The target is steroid delta-isomerase.

Target sequence: MIDETVRKEVALEYCRRVNAGNLPSLLRLFAVDVRFEDPVGTPPVIGRTALGAHFARVLAGRAEELPGRPIPAQDGLHVAVPIVATMDYVPVGHDLAAAGLVTPPSEPERGRLRFDLLAVMRLDHEWLISGMRVFWGKSDVSVQM

Starting binder sequence: MMRKYFSDELLDYLLKNPKVLSEMVKKFLKAEAKIDLDDEEGYKKLGKELNEEIQKKIKEDKQ

The predicted pose of the binder on its target:
Amino acid sequence: MIDETVRKEVALEYCRRVNAGNLPSLLRLFAVDVRFEDPVGTPPVIGRTALGAHFARVLAGRAEELPGRPIPAQDGLHVAVPIVATMDYVPVGHDLAAAGLVTPPSEPERGRLRFDLLAVMRLDHEWLISGMRVFWGKSDVSVQM
Amino acid sequence: MMRKYFSDELLDYLLKNPKVLSEMVKKFLKAEAKIDLDDEEGYKKLGKELNEEIQKKIKEDKQ
């Protein structure tokens, strides 16, 4: 069981490390065998190595994560945090457009994606993120110029 | 990772003192973000420094 203060601070630190753009420090927040779903409903990323490839692409897109107030669960394991996430439209936006989730902007190289999402994190006994499930749907993703 | 650098005694104190816990976790995370991936000595030094700080707070509380 992990104190709610620890779970809240880890959730906020995740956002800070994404914003800092430091891939090694970001990955150190995660368990070796992490299960990562973004969004829930797509194939999960399993393990820190595969997650490293995923976050390398996210950071290359100049991702920014603006957290709201973290909310802990009563199970001693989970914390949820609402996040406004942004990143460059290219290249991720092309995949989203192909999936019917967004309409491409007139100048894709200057466009940004915005996600209004909820991230739910589960910590393990070493206080590492062992599970992360990210929730957003079509109504929660938009293109900005 | 972070958990293993706190003894059970120090963790018991921190769990009873949420403001101190928050401060120590923030300090650990801020410092750890700057430590090179393979710098085991850096992690050990950070853990030692935080445990010493907590021990000082415990001693002060017992006064």
């Amino acid at each position: 069981m992990i104190d709610e203060t620890v779970r809240k601070e880890v959730a906020l630190e995740y956002c800070r490390r994404v914003n800092a753009g430091n891939l090694p420090s970001l990955l150190r927040l995660f368990a070796v065998d992490v299960r990562f779903e973004d969004p829930v409903g797509t194939p999960p990323v399993i393990g820190r190595t595969a997650l490293g490839a995923h976050f390398a692409r996210v950071l290359a897109g100049r991702a920014e994560e603006l957290p709201g107030r973290p909310i802990p669960a009563q199970d001693g394991l989970h914390v949820a945090v609402p996040i406004v996430a942004t990143m460059d439209y290219v290249p991720v936006g092309h995949d989203l457009a192909a999936a019917g989730l967004v309409t491409p902007p007139s100048e894709p190289e200057r466009g940004r994606l915005r996600f209004d999402l909820l991230a739910v994190m589960r910590l393990d006994h070493e206080w590492l993120i062992s599970g992360m499930r990210v929730f957003w749907g079509k109504s929660d993703v938009s293109v900005q110029m | 990772m972070m958990r293993k650098y706190f003894s059970d005694e120090l963790l018991d104190y921190l769990l009873k003192n949420p403001k101190v816990l928050s401060e120590m976790v923030k300090k650990f995370l801020k410092a750890e973000a700057k430590i090179d991936l393979d710098d085991e000595e850096g992690y050990k030094k950070l853990g030692k420094e935080l445990n010493e700080e907590i021990q000082k707070k415990i001693k002060e509380d017992k006064q």

All structures and outcomes described here are predictions from a structural model, and none has been verified by measurement.

The first trial makes the substitution R3F in the binder's N-terminal loop, where R3 lies against E126 and W127 of the target. Predicted affinity decreases relative to the parent sequence, meaning the best design so far, which here is the starting one. The variant has no reliably modelled position on the target. A rigid, uncharged ring may be a poor replacement for a flexible, positive side chain beside acidic E126.

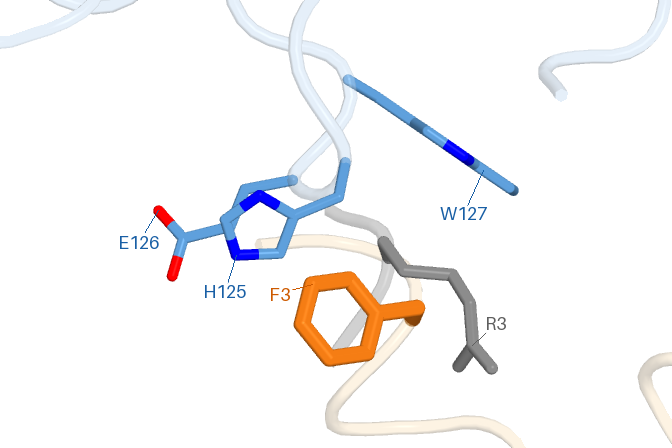
R3F with target residues H125, E126 and W127, the old side chain in gray, the new one in orange and the target's residues in blue. The close-ups each come from a single predicted structure, whose polar contacts are dashed; a bond that most other predictions lack is treated as absent in the text.

Y43E replaces a tyrosine in the binder's third helix that forms a hydrogen bond with target R28. With this substitution, the binder is predicted to bind about as tightly, and the parent sequence stands. E43 makes no lasting contact with the target despite a charge complementary to R28, which suggests that the tyrosine's hydrogen bond contributes little.

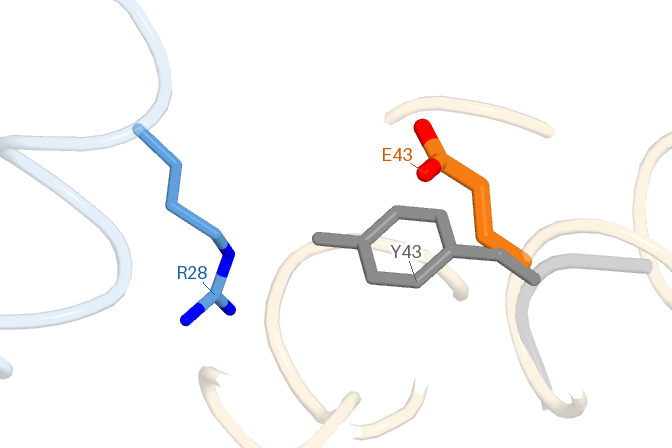
Y43E beside target residue R28.

M1Q alters the binder's first residue, which touches target L128 and forms a backbone-to-backbone hydrogen bond with target E126. The M1Q form is expected to perform on a par with the parent sequence and is not carried forward. Q1 only grazes E126 and L128, so close contact here seems dispensable in this setting.

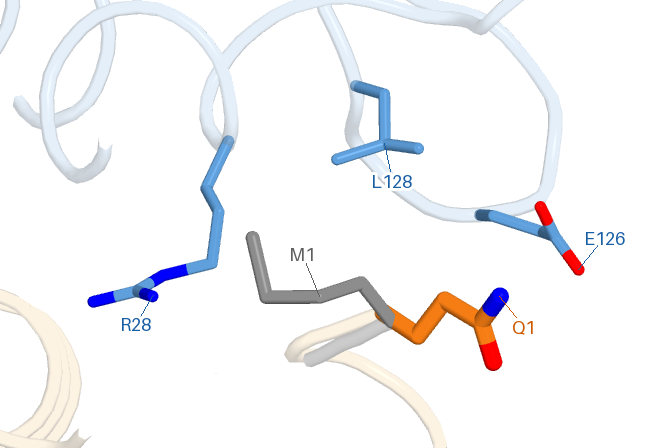
M1Q with target residues R28, E126 and L128.

In the binder's first helix, L15E replaces a leucine that rests against target D3. Predicted affinity improves, and the variant becomes the parent sequence. E15 now places a negative charge near that of D3, which would ordinarily be unfavorable. The contacts do not explain the gain.

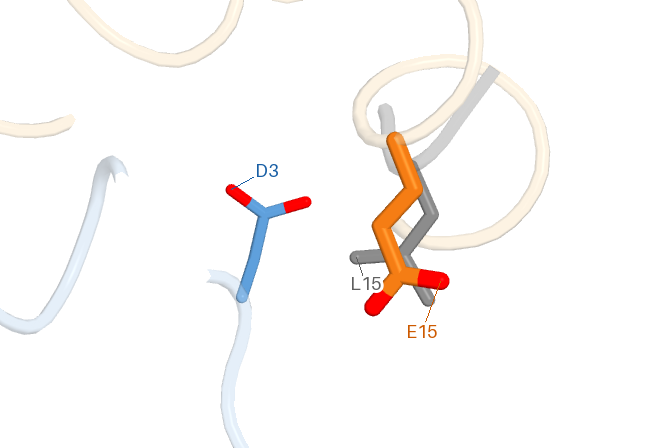
L15E beside target residue D3.

S22R changes a serine in the binder's second helix that is hydrogen-bonded to target E9. Computed affinity following S22R, with the parent sequence as reference, decreases. No dependable bound arrangement emerges. Although arginine could in principle pair with E9, it may be too long for a site that accommodates a small hydroxyl group.

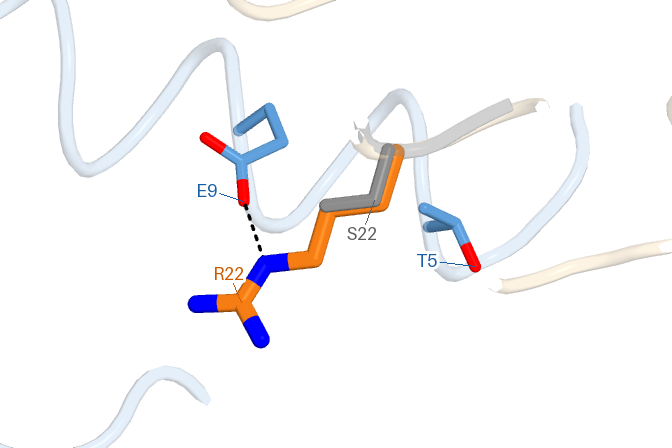
S22R with target residues T5 and E9.

L11T acts on the binder's first helix, where L11 contacts target W127. With L11T, the modelled binder appears to bind less tightly. T11 has no consistent contact with the target, and binder E15 is no longer close to target D3. Threonine is shorter, more polar and less suited to a helix than leucine, so it probably fails to reach the tryptophan and may let this helix shift.

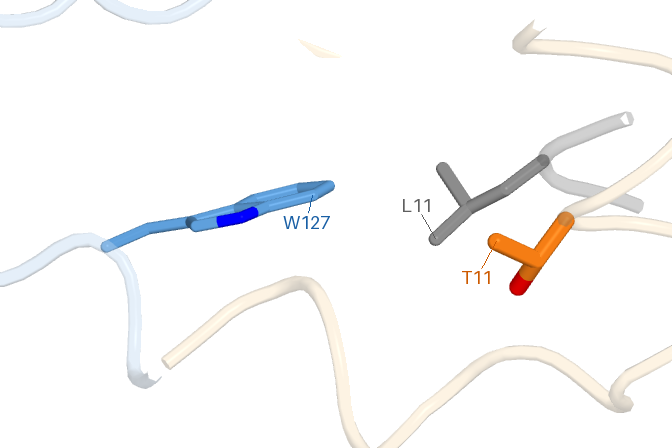
L11T beside target residue W127.

M1Y returns to the binder's N-terminus, which in the current parent sequence meets the target through its backbone hydrogen bond with E126. The M1Y form is predicted to perform far worse than the parent sequence, and its placement on the target is uncertain. A backbone bond does not require methionine, so the contacts give no direct explanation, though the bulky ring may disturb how the terminus sits.

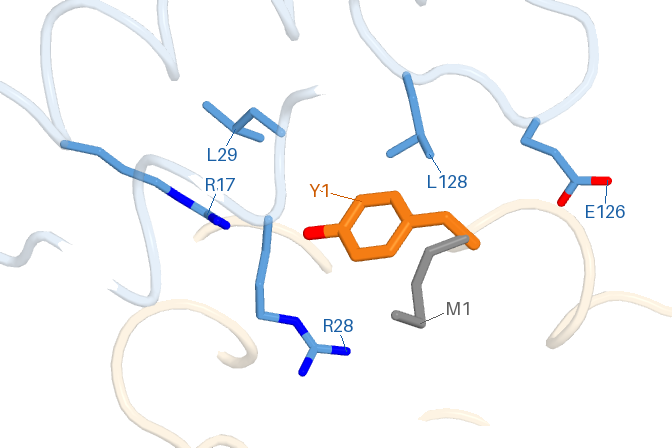
M1Y with target residues R17, R28, L29, E126 and L128.

L21Q replaces a leucine in the binder's second helix that nestles against target D3, T5 and V6. Predicted affinity is greatly diminished versus the parent sequence, and the complex cannot be modelled with confidence. Glutamine is close to leucine in size, so the likely fault is its polar amide, which is costly to bury against V6 and the methyl group of T5.

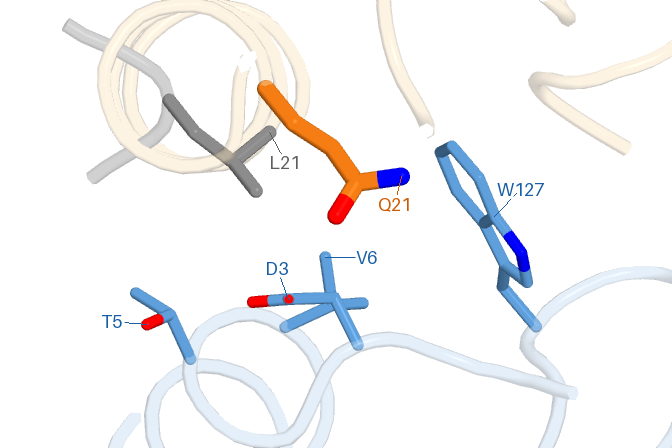
L21Q with target residues D3, T5, V6 and W127.

M1K puts lysine in place of the binder methionine whose backbone bonds to target E126. Computed affinity falls sharply relative to the parent sequence. The variant finds no well-defined position on the target. Since neutral glutamine is tolerated here, albeit in an earlier parent sequence, the added positive charge is a possible cause.

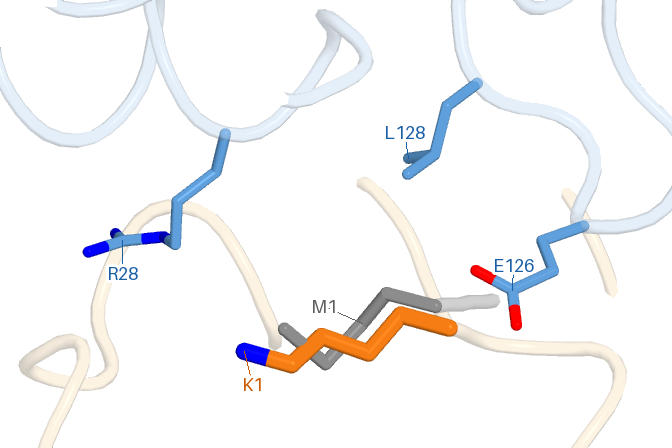
M1K with target residues R28, E126 and L128.

L21F revisits the binder leucine that lies against target D3, T5 and V6. With L21F, the binder is predicted to bind far more tightly, and the substitution joins L15E in the parent sequence. F21 keeps the leucine's contacts and also reaches target W127, while binder K26 loses its salt bridge with target E9. The larger nonpolar ring probably fills the space between the target helix and the tryptophan, outweighing the lost ion pair. Together with L21Q, this points to a site that rewards hydrophobic surface.

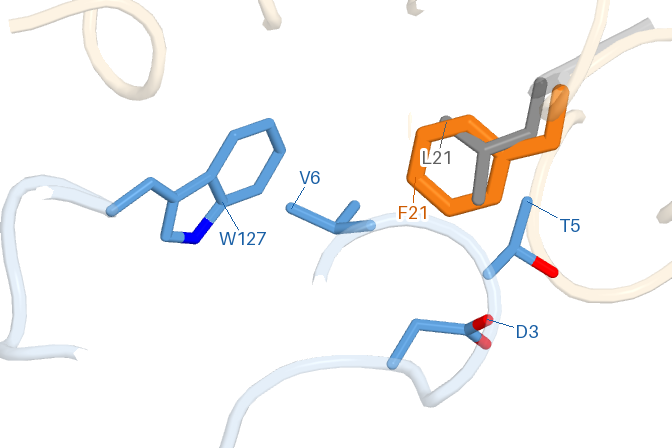
L21F with target residues D3, T5, V6 and W127.

F6I exchanges a phenylalanine in the binder's N-terminal loop, also in contact with target W127, for isoleucine. The F6I form is computed to perform about as well as the parent sequence, which remains unchanged. I6 still touches W127, although binder L29 loses its contact with target E9. Position 6 apparently can do its job with a nonpolar side chain that is not aromatic.

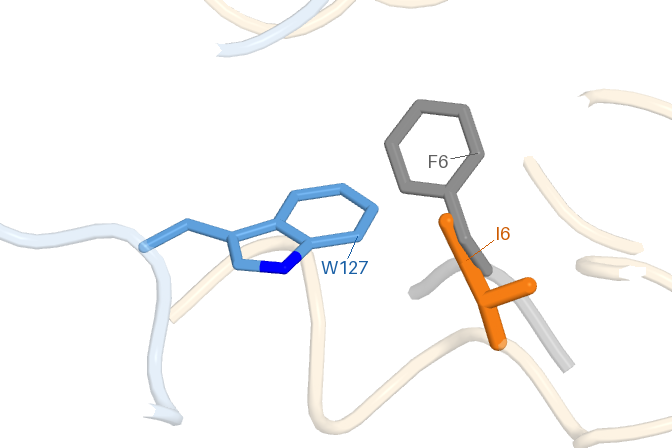
F6I beside target residue W127.

I35L falls in the loop after the binder's second helix, where the backbone of I35 forms a hydrogen bond with target R28. Predicted affinity is improved over the parent sequence, and L35 is carried forward. It makes the same backbone bond, so no new contact accounts for the gain. Moving the side chain's branch point away from the backbone may let the loop settle more comfortably.

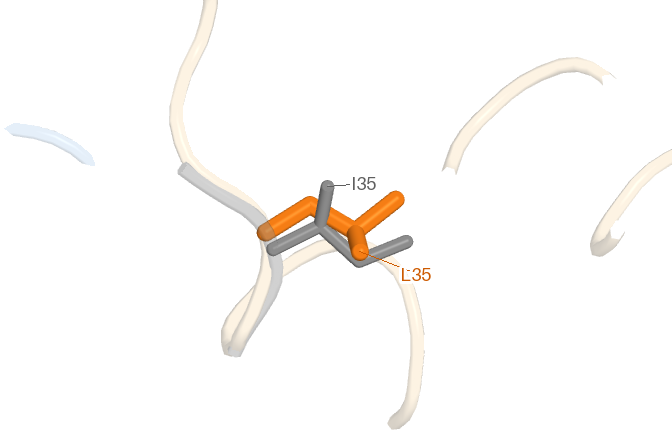
I35L, with no target residue near enough to be drawn.

R3I places isoleucine where the binder's arginine lies along target E126 and W127. Modelled affinity following R3I drops far below that of the parent sequence, and no trustworthy bound structure results. As with phenylalanine, nonpolar surface alone seems unable to replace arginine's reach and charge.

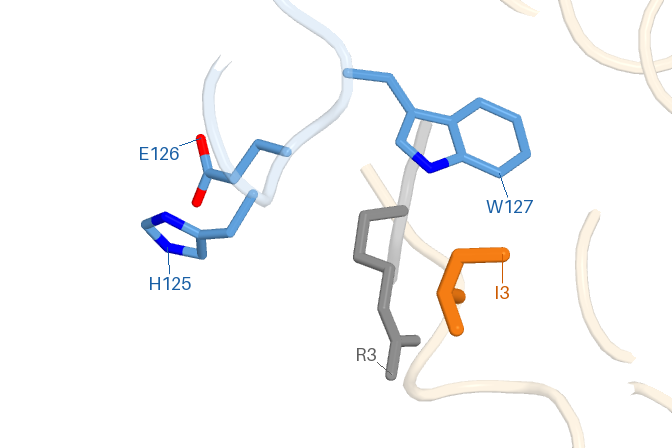
R3I with target residues H125, E126 and W127.

E32S replaces a glutamate in the binder's second helix that forms salt bridges with target R17 and R28, as well as a backbone hydrogen bond with R28. With E32S, the binder is expected to bind much less tightly. Its position on the target becomes uncertain. Serine is short and uncharged, so the likely cause is the loss of ionic pairing with these arginines.

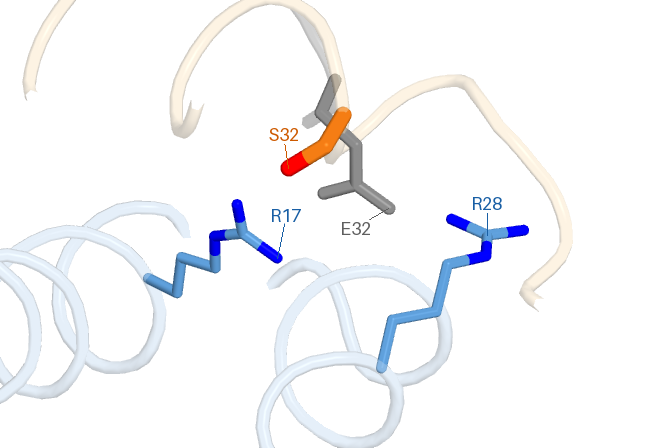
E32S with target residues R17 and R28.

L35K changes the binder's loop leucine, whose backbone is hydrogen-bonded to target R28. Against the target, the L35K form is predicted to perform far worse than the parent sequence. The model settles on no convincing complex. Lysine could offer the same backbone bond, but its positive charge may be repelled by R28, or the loop may need a hydrophobic residue to hold its shape.

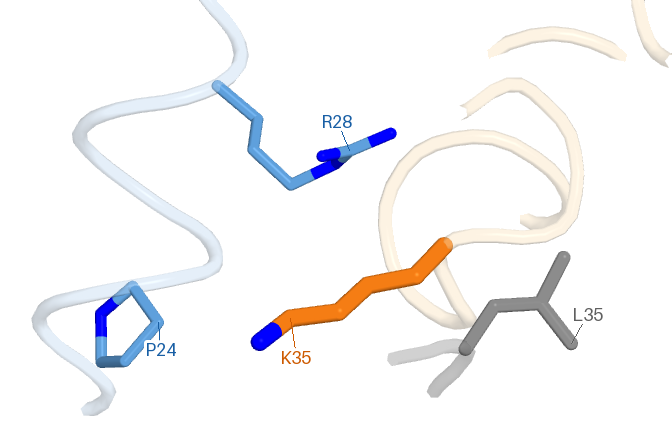
L35K with target residues P24 and R28.

S22Y introduces tyrosine at the binder serine that hydrogen-bonds to target E9. Computed affinity is much diminished versus the parent sequence. Y22 lies against target T5 and E9, but the hydrogen bond is gone. Covering a carboxylate without bonding to it is probably costly, and the results for tyrosine and arginine both suggest that this position suits a small residue.

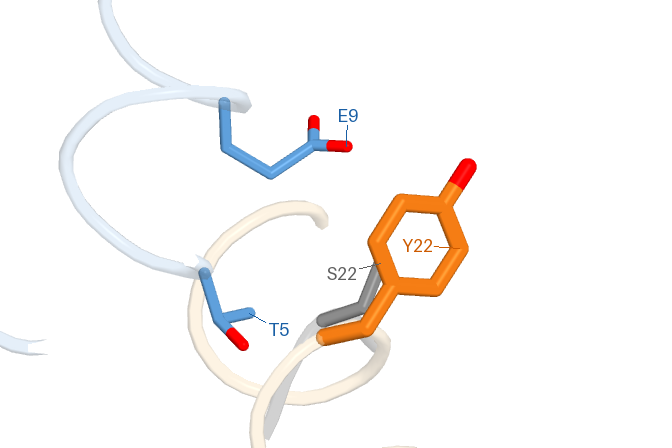
S22Y with target residues T5 and E9.

A33Q lengthens a side chain in the binder's second helix, where A33 forms a backbone hydrogen bond with target R28. Predicted affinity, with the parent sequence as reference, decreases steeply. Q33 touches target R17 and S25 and hydrogen-bonds to S25, and binder S22 gains packing against target E9, but the backbone bond to R28 is lost. The larger residue may push this end of the helix out of place, at a cost the new contacts do not repay.

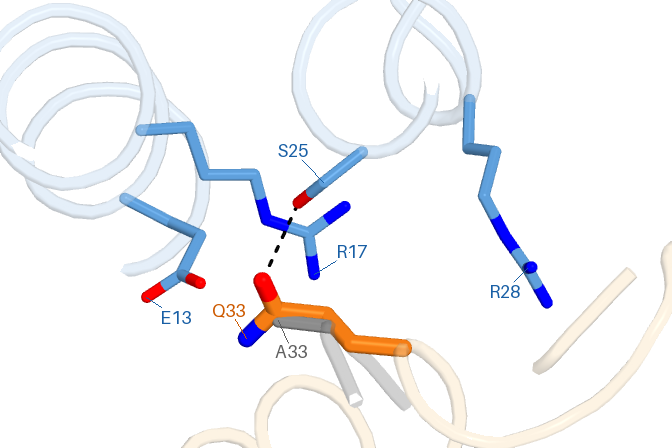
A33Q with target residues E13, R17, S25 and R28.

L29R replaces a leucine in the binder's second helix that rests on target E9 and E13 and bonds through its backbone to target R17. With L29R, the modelled binder appears to bind far less tightly, and it cannot be placed reliably. Despite the nearby acidic groups, this site may favor a compact nonpolar residue against the glutamates' carbon chains. Arginine would also bring a like charge toward R17.

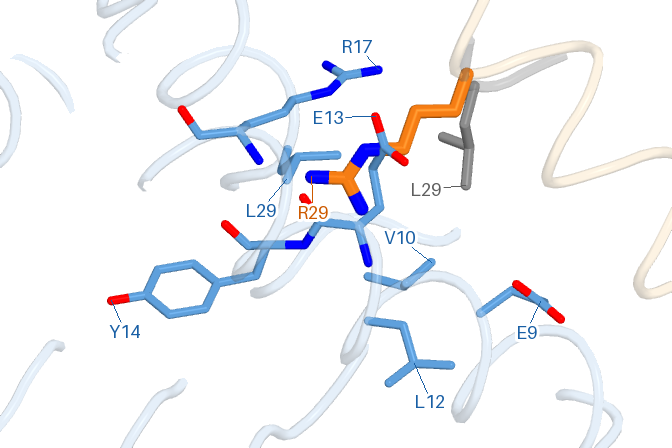
L29R laid onto the parent sequence's pose, with target residues including E9, E13 and R17.

R3V puts valine at the binder arginine that contacts target E126 and W127. The R3V form is predicted to perform far worse than the parent sequence, and its binding mode is unresolved. Phenylalanine, isoleucine and valine all lack a long, flexible chain with a positive tip, the combination that probably suits a tryptophan next to a glutamate.

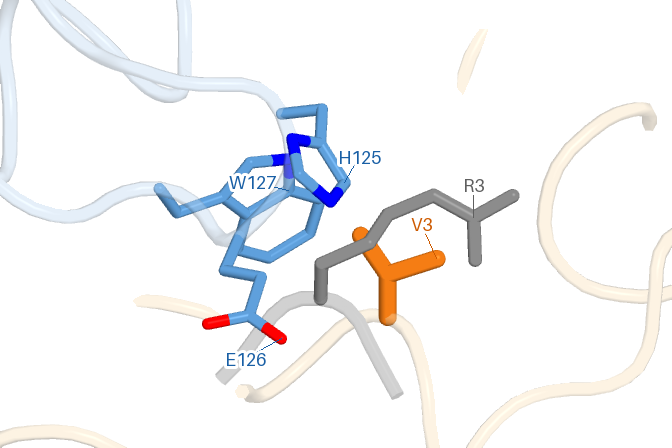
R3V with target residues H125, E126 and W127.

The best design overall carries L15E, L21F and I35L. It is predicted to bind far better than the starting design, and its interface is modelled with confidence.

Final binder sequence: MMRKYFSDELLDYLEKNPKVFSEMVKKFLKAEAKLDLDDEEGYKKLGKELNEEIQKKIKEDKQ

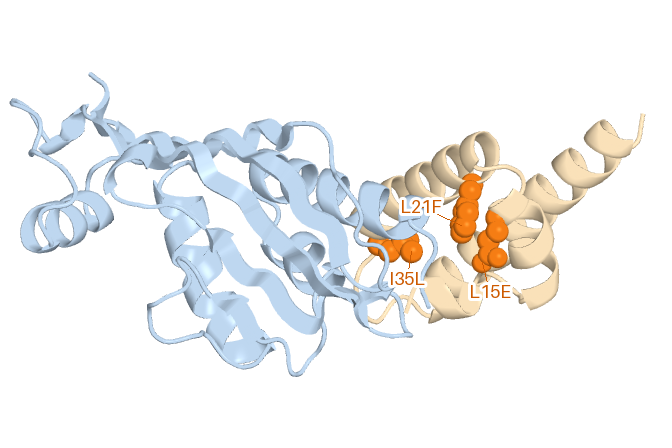
The whole final complex, with the target in pale blue, the binder in pale orange and the side chains that differ from the start as orange spheres.

The predictions favor a binder that surrounds target W127 with nonpolar surface, supplied here by M2, F6, L11 and F21. Phenylalanine at binder position 21, which spans from W127 to target D3, T5 and V6, gives the largest gain. Position 6 accepts isoleucine, whereas the polar replacements tried at 11 and 21 are disfavored. At the edge of this cluster, beside target E126, binder position 3 favors arginine over every hydrophobic residue tried.

Along the target helix bearing E9, E13 and R17, the predictions favor a small hydrogen-bonding serine at binder position 22 and leucine at 29. Arginine is disfavored at both despite the acidic neighbors, as is tyrosine at 22. Around target R17 and R28, the preferred binder has glutamate at 32 for salt bridges, with a small alanine at 33 and leucine at 35 presenting their backbones to R28. Removing the charge at 32, enlarging 33 to glutamine or placing lysine at 35 each carries a large predicted penalty.

Elsewhere on the binder, position 43 tolerates glutamate, position 15 favors glutamate for reasons the contacts do not reveal, and position 1 accepts methionine or glutamine but not tyrosine or lysine. Overall, the predictions favor extending nonpolar contact around W127 while preserving the close fit, backbone hydrogen bonds and salt bridges at the target's R17 and R28.